# Nanobody design against a bacterial nucleotidyl transferase domain protein

Target, a bacterial polymerase nucleotidyl transferase domain-containing protein: MNKSEIIEILKTLKPQYQQEGMNIVGLFGSFARGEEKSDSDVDIVYEIEKGKTFSMFKYLKYLADLEKSLQHKVDLVRAETIKTDLKPYIYKDMIYV

Starting nanobody (VHH): QVQLQESGGGLVQAGGSLRLSCAASGNTSNILTMGWYRQAPGKERELVAGILTSGRSAYADSVKGRFTISRDNAKNTVYLQMNSLKPEDTAVYYCAVELDNGTNSDDDVDYWGQGTQVTVSS

In silico complex, binder last:
């Protein structure tokens, strides 16, 4: 599976998740750079709508759903918790969804 | 439709260890997430750890490196190994289950256990 196929799946899931207050922002990391190996994680930035609760159980639920849909391990990163120092490195190569 | 039975709580000195167990019975085919919450006196119930059927797990920052969650899917049982216990870990620990289909409510948890007391003395 390549980045184009991943982006298509993420675009399909985005409106469904957004109704629940979970917004997929983009793909970053090795898949976004075209440097992935067979065991590479799919790295995804997401955000949560203001005023919505987001628990560890909800995080695991989305992780399970994304891993099933993408057939890869997924690394979900919450945009609101990214350190300011790291933002340029994460967003530099990000493909927005 | 799901019954949860916790065990393994008790009194332990700081630096000690305990292992909590929670067995799920009843209509368990759609269980997605099993996990542990805790509630100290006068505080809100907080999530401690959760684990998926796949074995993927997550932890509260306050317990990372000290607690390990594991799951036996054949027995529908989740375990919490608690090492290097501190007095602030004192709480009632609740087993929690979320089904794959979930509810339409704001709550993530579909079923709760009755709780088991963990007391860590200084």
């Amino acid at each position: 599976m390549n980045k184009s196929e991943i982006i298509e799946i993420l675009k399909t899931l985005k409106p469904q998740y957004q109704q629940e207050g979970m917004n997929i922002v983009g793909l970053f990391g090795s898949f976004a750079r075209g440097e992935e190996k067979s065991d590479s994680d799919v790295d995804i930035v997401y955000e949560i709508e203001k005023g919505k609760t987001f628990s560890m159980f909800k995080y695991l639920k989305y992780l399970a759903d994304l891993e099933k849909s993408l057939q890869h391990k997924v690394d979900l990163v919450r945009a609101e918790t990214i350190k300011t120092d790291l933002k340029p490195y994460i967003y530099k190569d990000m493909i927005y969804v | 439709q799901v019954q949860l039975q916790e065990s393994g709580g008790g009194l332990v000195q700081a630096g000690g260890s305990l292992r909590l167990s929670c067995a799920a019975s009843g209509n368990t085919s759609n269980i997605l997430t099993m996990g542990w919450y805790r509630q100290a006196p006068g505080k809100e119930r907080e999530l401690v750890a959760g684990i998926l059927t796949s074995g993927r797990s997550a932890y509260a920052d306050s317990v990372k490196g000290r607690f390990t969650i594991s799951r036996d899917n054949a027995k529908n049982t989740v375990y919490l190994q608690m090492n290097s216990l501190k007095p602030e870990d004192t709480a009632v620990y609740y087993c929690a289950v979320e089904l794959d289909n979930g509810t339409n409510s704001d709550d993530d948890v579909d079923y709760w256990g009755q709780g088991t007391q963990v007391t860590v003395s200084s």

The site is a largely helical stretch of the target, from S55 to E67. Target F57 sits among binder T33 in CDR1, Y37 and L47 in the framework, and A96, E98, D108 and V109 in CDR3. In CDR2, binder L52 rests on target L60 and A64, and binder R56 forms a salt bridge with target E67.

All structures and outcomes here are model predictions, unverified by experiment. Numbering is sequential along each chain, with no antibody scheme. Every edit is made to the binder and judged against the current lead, initially the starting nanobody.

## 1. L99M + G102R

Variant L99M + G102R is predicted to preserve affinity. In CDR3, neither leucine nor methionine at 99 holds a steady contact, and R102 only grazes target K61, as glycine does. Neither edit is kept.

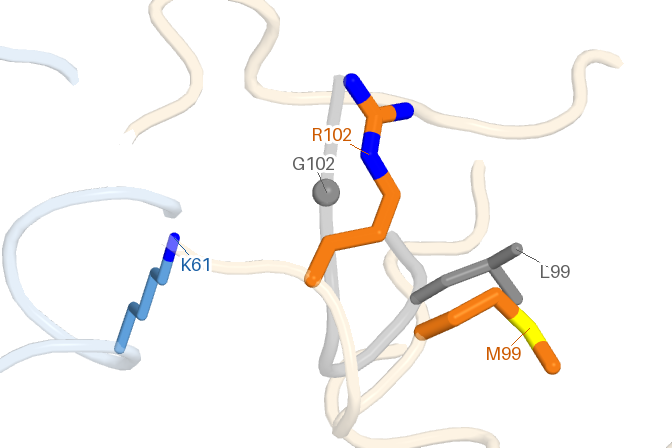
L99M + G102R near target K61, with old side chains gray, new ones orange and target residues blue. Dashes in these pictures mark polar contacts in a single prediction; the description keeps to bonds found in a majority of the models.

## 2. G102D

According to the structural model, G102D leaves binding about the same. The glancing contact with target K61 becomes a backbone hydrogen bond, with no evident benefit. Since this CDR3 position accepts either charge, its side chain probably matters little. G102 stays.

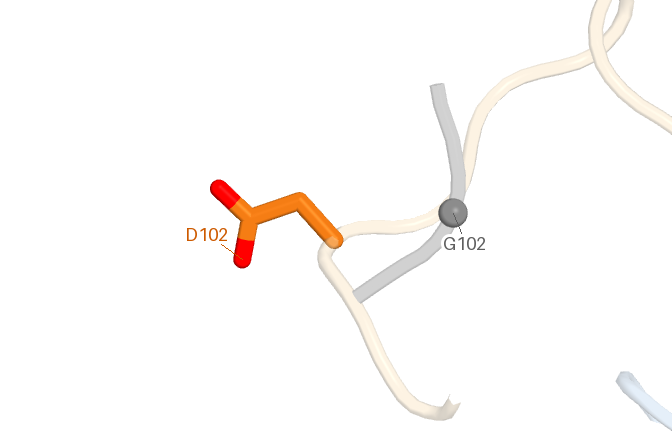
G102D, with the old binder laid onto the new pose and no target residue close enough to draw.

## 3. G35L + V109E

Per the model, G35L + V109E probably impairs recognition, and no reliable pose emerges. In the current lead, G35 in CDR1 lies at the edge of target F57 and V109 in CDR3 packs against it. Added bulk or a charge beside the ring could each be responsible.

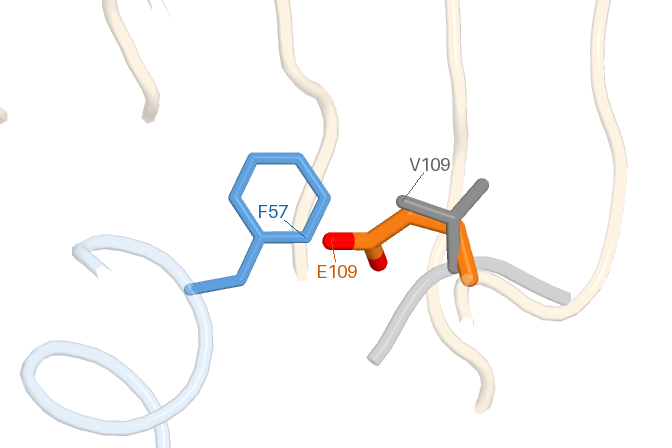
V109E beside target F57, with the variant laid onto the earlier pose.

## 4. Y59L

Predicted binding after Y59L is about the same. This binder CDR2 position only brushes target M56 with either side chain. Binder R56 picks up a contact with target K73, but the current lead stands.

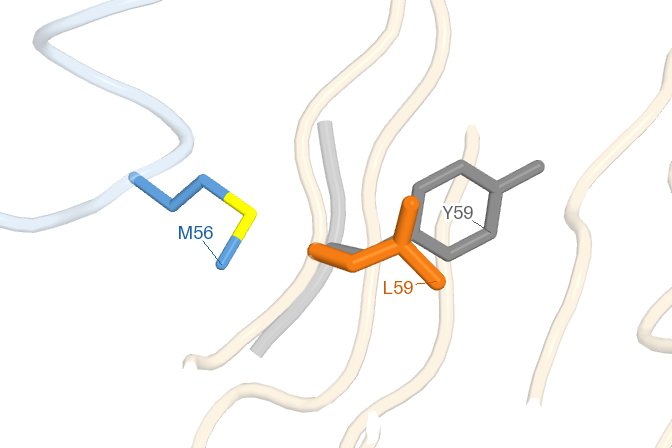
Y59L beside target M56.

## 5. R56K

With R56K, predicted affinity falls below that of the current lead. The CDR2 arginine packs against target L63 and E67 and pairs with the latter's charge, whereas lysine yields no dependable pose. Positive charge alone seems insufficient, so arginine's reach and broad guanidinium group may matter.

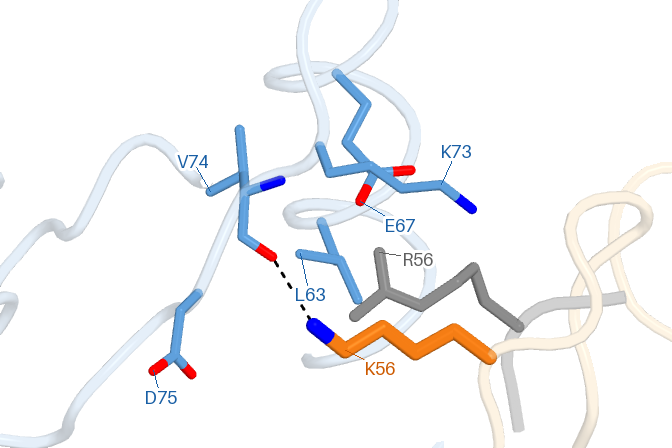
R56K with target L63, E67, K73, V74 and D75.

## 6. L32F + G50Q

The prediction for L32F + G50Q is affinity-neutral, although the pose shifts. In CDR1, F32 adds target A64 to leucine's contact with target K61. In CDR2, Q50 presses on target F57, which glycine only skirts.

Binder A58 also reaches target F57, binder D100 pairs with target K68, and binder D106 makes a backbone hydrogen bond to target K61. However, binder T33 and Y37 leave target F57, and binder L47 leaves target M56. Gains and losses appear to cancel, and neither edit is kept.

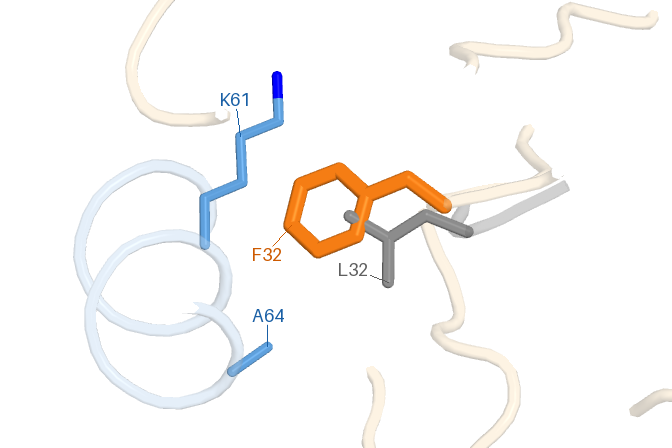
L32F with target K61 and A64, the old binder laid onto the new pose.

## 7. T33I

Variant T33I is predicted to enhance affinity. Threonine at this CDR1 position packs only against target F57, while isoleucine also reaches target L60 and K61. A larger nonpolar side chain plausibly suits a patch made of a ring, a leucine and a lysine's hydrocarbon stem.

Binder E98 also gains packing against target K61, while binder D108 loses its contacts with target S55, F57 and K58. This variant becomes the current lead.

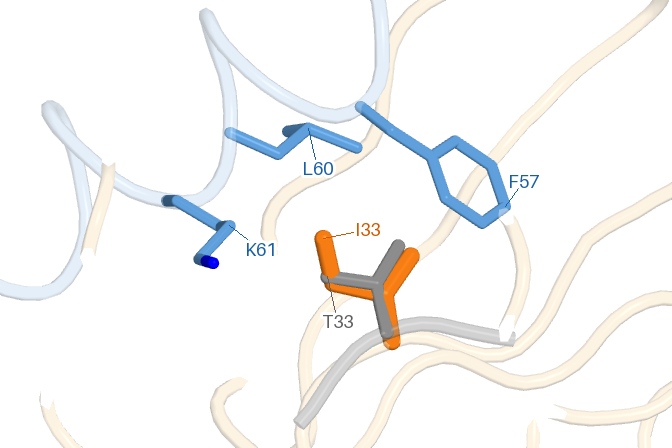
T33I with target F57, L60 and K61.

## 8. I33V

According to the structural model, I33V decreases binding. Valine keeps target F57 and L60 but falls short of K61, and the current lead's backbone hydrogen bond from binder T103 to that lysine disappears. Isoleucine's extra carbon seems to supply useful reach, so I33 stays.

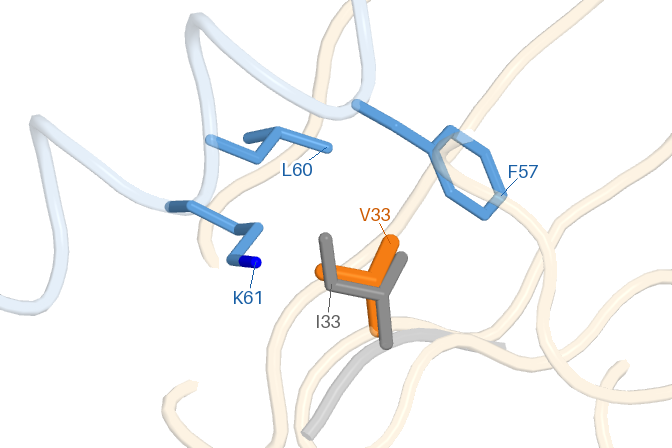
I33V with target F57, L60 and K61.

## 9. R56P + D107A

Per the model, R56P + D107A probably impairs recognition severely, leaving no credible pose. Proline removes an arginine that, in the current lead, engages target L63, E67 and the V74 backbone, and it may distort CDR2. D107 in CDR3 only skims target T53, S55 and K58, making R56P the likelier cause, though the edits are not separated.

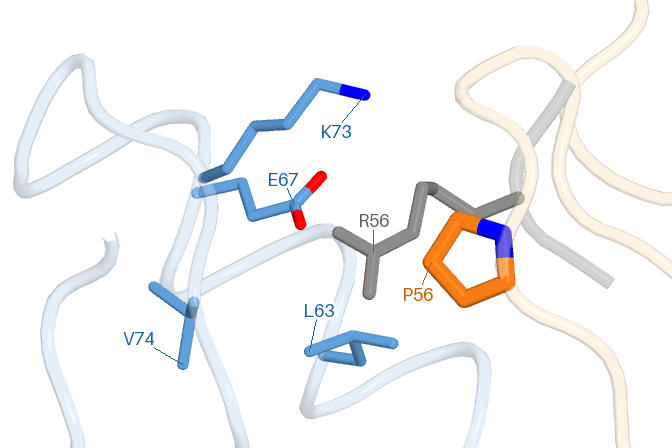
R56P with target L63, E67, K73 and V74.

## 10. L52Y

Predicted binding after L52Y is far weaker, and the model cannot place the binder with confidence. The CDR2 leucine fits against target L60 and A64. A rigid, hydroxyl-bearing ring is probably too bulky so close to the helix.

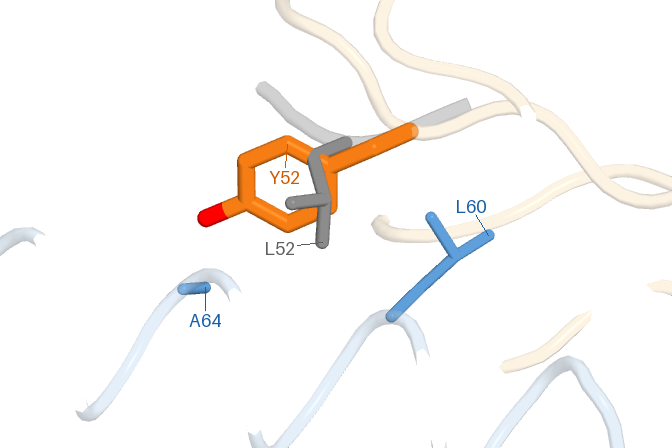
L52Y with target L60 and A64.

## 11. L32S + G50A

With L32S + G50A, predicted affinity drops far below that of the current lead. Serine gives up leucine's light CDR1 contacts with target K61 and A64. A50 in CDR2 and binder D108 gain packing against target F57, while binder T103 loses its backbone bond to target K61. These modest changes do not explain so large a drop.

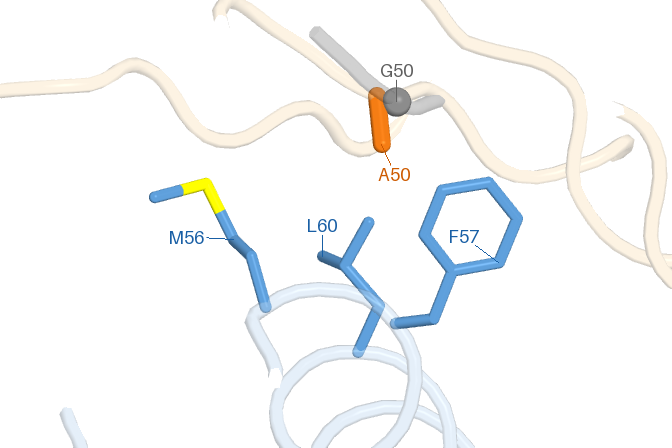
G50A with target M56, F57 and L60.

## 12. N101A + T103L

The prediction for N101A + T103L is affinity-enhancing. In CDR3, T103 offers only a backbone hydrogen bond to target K61, whereas L103 packs against target Y17, K61, Y62 and D65. Binder G102 now supplies a backbone bond to the lysine.

Position 101 has no steady contact either way, so leucine settling against the tyrosines is the likelier source of the gain, though it is not tested alone. Both edits enter the current lead.

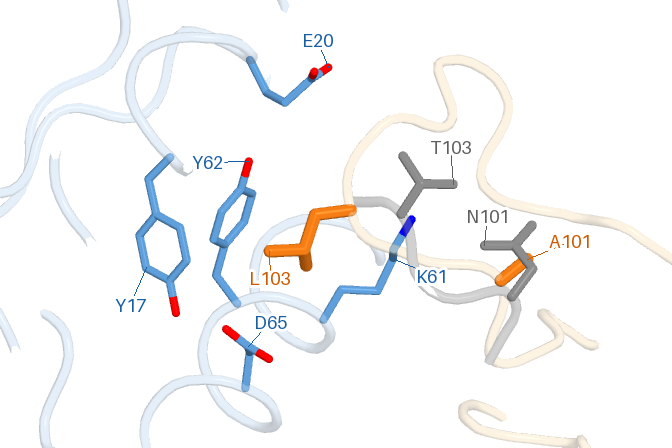
N101A + T103L with target Y17, E20, K61, Y62 and D65.

## 13. E98S + S105E

Variant E98S + S105E is predicted to enhance affinity. Within CDR3, the salt bridge to target K61 moves from position 98 to 105. S98 still touches target F57 and hydrogen-bonds to the lysine. E105 also makes a backbone hydrogen bond to target K58, which serine only grazes, while binder G102 loses its bond to target K61.

The acid may be better placed near the two lysines than beside the aromatic ring. The edits are carried forward together, with neither singled out.

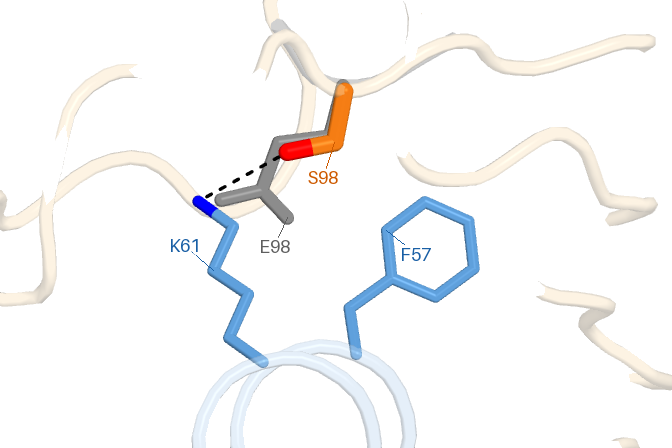
E98S with target F57 and K61.

## 14. R56Y + L103H

According to the structural model, R56Y + L103H decreases binding. In CDR2, Y56 hydrogen-bonds to target Y59 and packs against it, L60 and L63, but gives up target E67 and V74. Binder A58 also loses target L60. In CDR3, H103 retains leucine's partners and adds hydrogen bonds to target E20 and D65. The new bonds may not repay the loss of arginine, or histidine may carry its own cost.

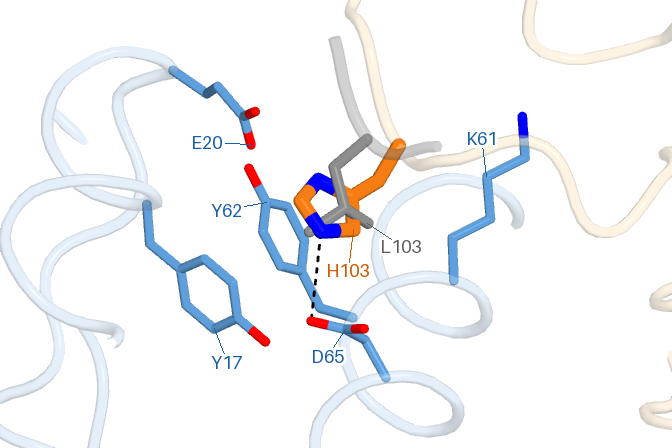
L103H with target Y17, E20, K61, Y62 and D65.

## 15. R56K + V109R

Per the model, R56K + V109R probably impairs recognition. Here K56 keeps the target E67 salt bridge, the V74 backbone bond and the L63 contact, but no longer packs against E67. R109 in CDR3 only brushes target F57, which valine packs against. Either loss could contribute, and R56K is already unfavorable alone in variant 5.

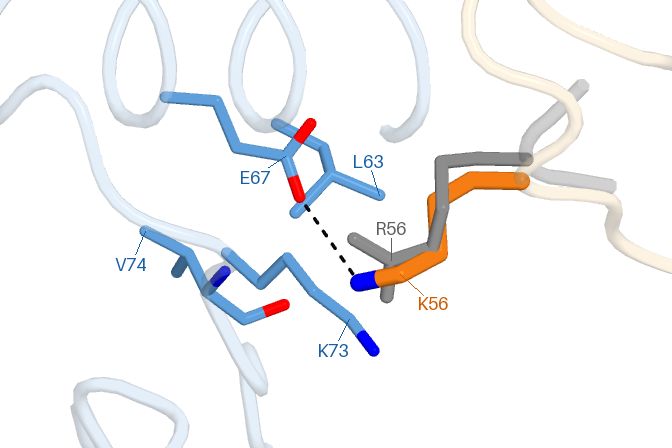
R56K with target L63, E67, K73 and V74.

## 16. L52F + R56M

Predicted binding after L52F + R56M is far weaker, with no trustworthy pose. Both edits lie in CDR2. Phenylalanine may crowd target L60 and A64, as inferred for tyrosine, and methionine cannot reproduce arginine's polar bonds to target E67 and V74.

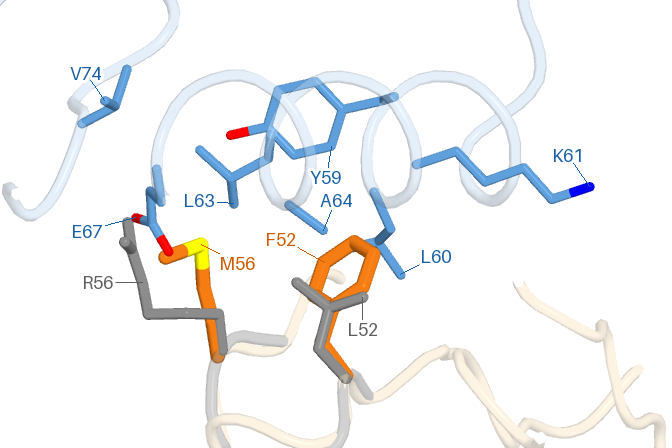
L52F + R56M near target L60, L63, A64, E67 and V74, with the variant laid onto the earlier pose.

## 17. I33V + L103I

With I33V + L103I, predicted affinity falls below that of the current lead. V33 again loses target K61, while I103 keeps all of leucine's partners. The CDR1 edit could account for the decline, as in variant 8, leaving the effect of isoleucine in CDR3 unresolved.

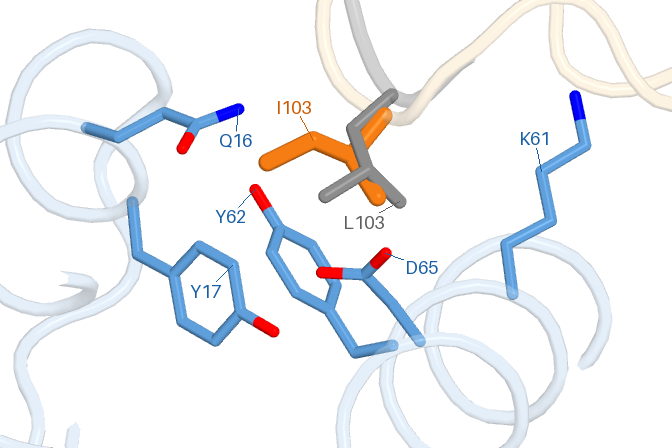
L103I with target Q16, Y17, K61, Y62 and D65.

## 18. S98N + L103G

The prediction for S98N + L103G is affinity-reducing. In CDR3, N98 keeps serine's contacts and adds packing against target K61. G103 has no side chain to fill the patch around target Y17 and Y62 and makes no steady contact, which is the more plausible cause.

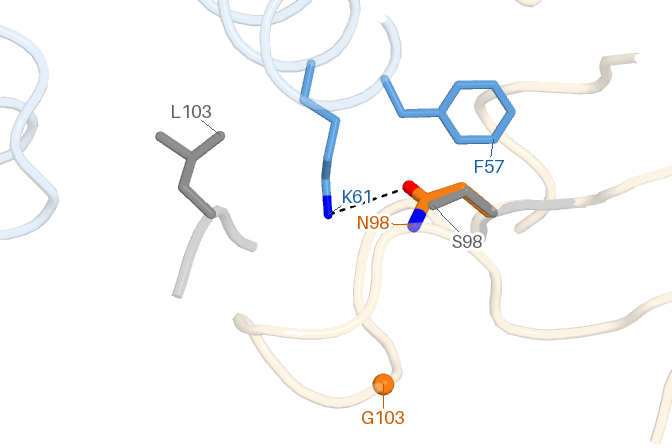
S98N + L103G with target F57 and K61, the old binder laid onto the new pose.

## 19. I33N + G50I

Variant I33N + G50I is predicted to lower affinity sharply and has no reliable pose. Asparagine puts a polar amide where the CDR1 isoleucine covers target F57, L60 and K61. I50 adds branched bulk in CDR2 beside target M56, F57 and L60. Either could be at fault, although glutamine at 50 is accommodated with a shifted pose in variant 6.

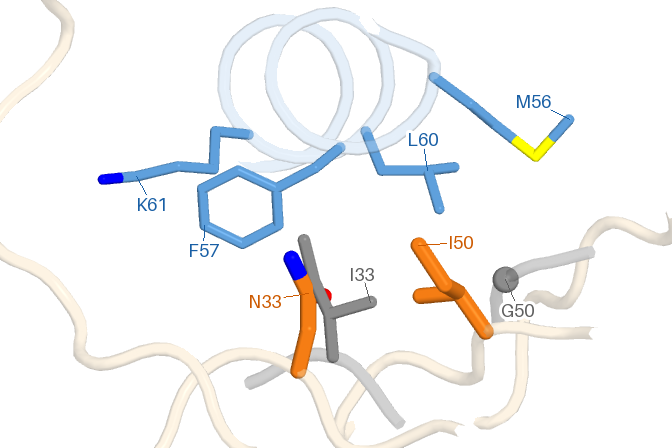
I33N + G50I with target M56, F57, L60 and K61.

## The final design

The best design is variant 13, which carries T33I, E98S, N101A, T103L and S105E. It is predicted to bind far better than the starting nanobody, with moderate confidence in the modelled interface.

Final sequence: QVQLQESGGGLVQAGGSLRLSCAASGNTSNILIMGWYRQAPGKERELVAGILTSGRSAYADSVKGRFTISRDNAKNTVYLQMNSLKPEDTAVYYCAVSLDAGLNEDDDVDYWGQGTQVTVSS

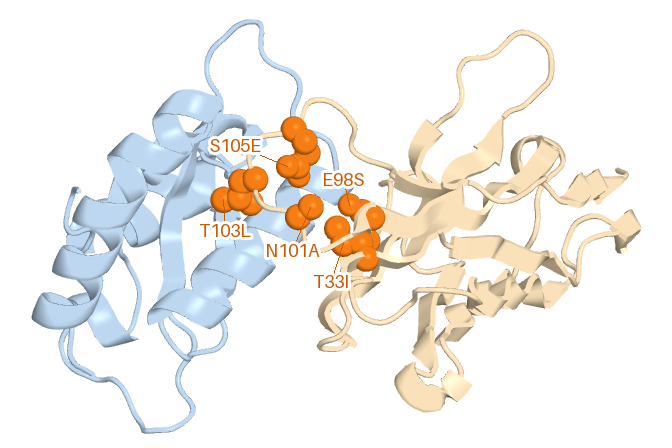
The final complex, with the target pale blue, the binder pale orange and side chains that differ from the start as orange spheres.

## What the target wants

The predictions favor largely nonpolar cover over target M56, F57 and L60, supplied by binder I33, Y37, L47, L52, A58 and V109. Position 33 does best with isoleucine, which also reaches target K61, and position 52 with leucine. Binder L103 covers a second patch at target Y17 and Y62, probably through its aliphatic bulk.

Around this core, they favor arginine at binder 56, facing target E67 and the V74 backbone, and binder S98 with E105, engaging target K58 and K61. Binder positions 59, 99 and 102 appear tolerant of the changes tried.

The predictions argue against replacing binder R56, shortening I33 or placing an aromatic ring at 52. On evidence from paired edits only, they also disfavor a charge at 109, bulk at 35, serine at 32 and glycine at 103. Glycine remains the cautious choice at binder 50.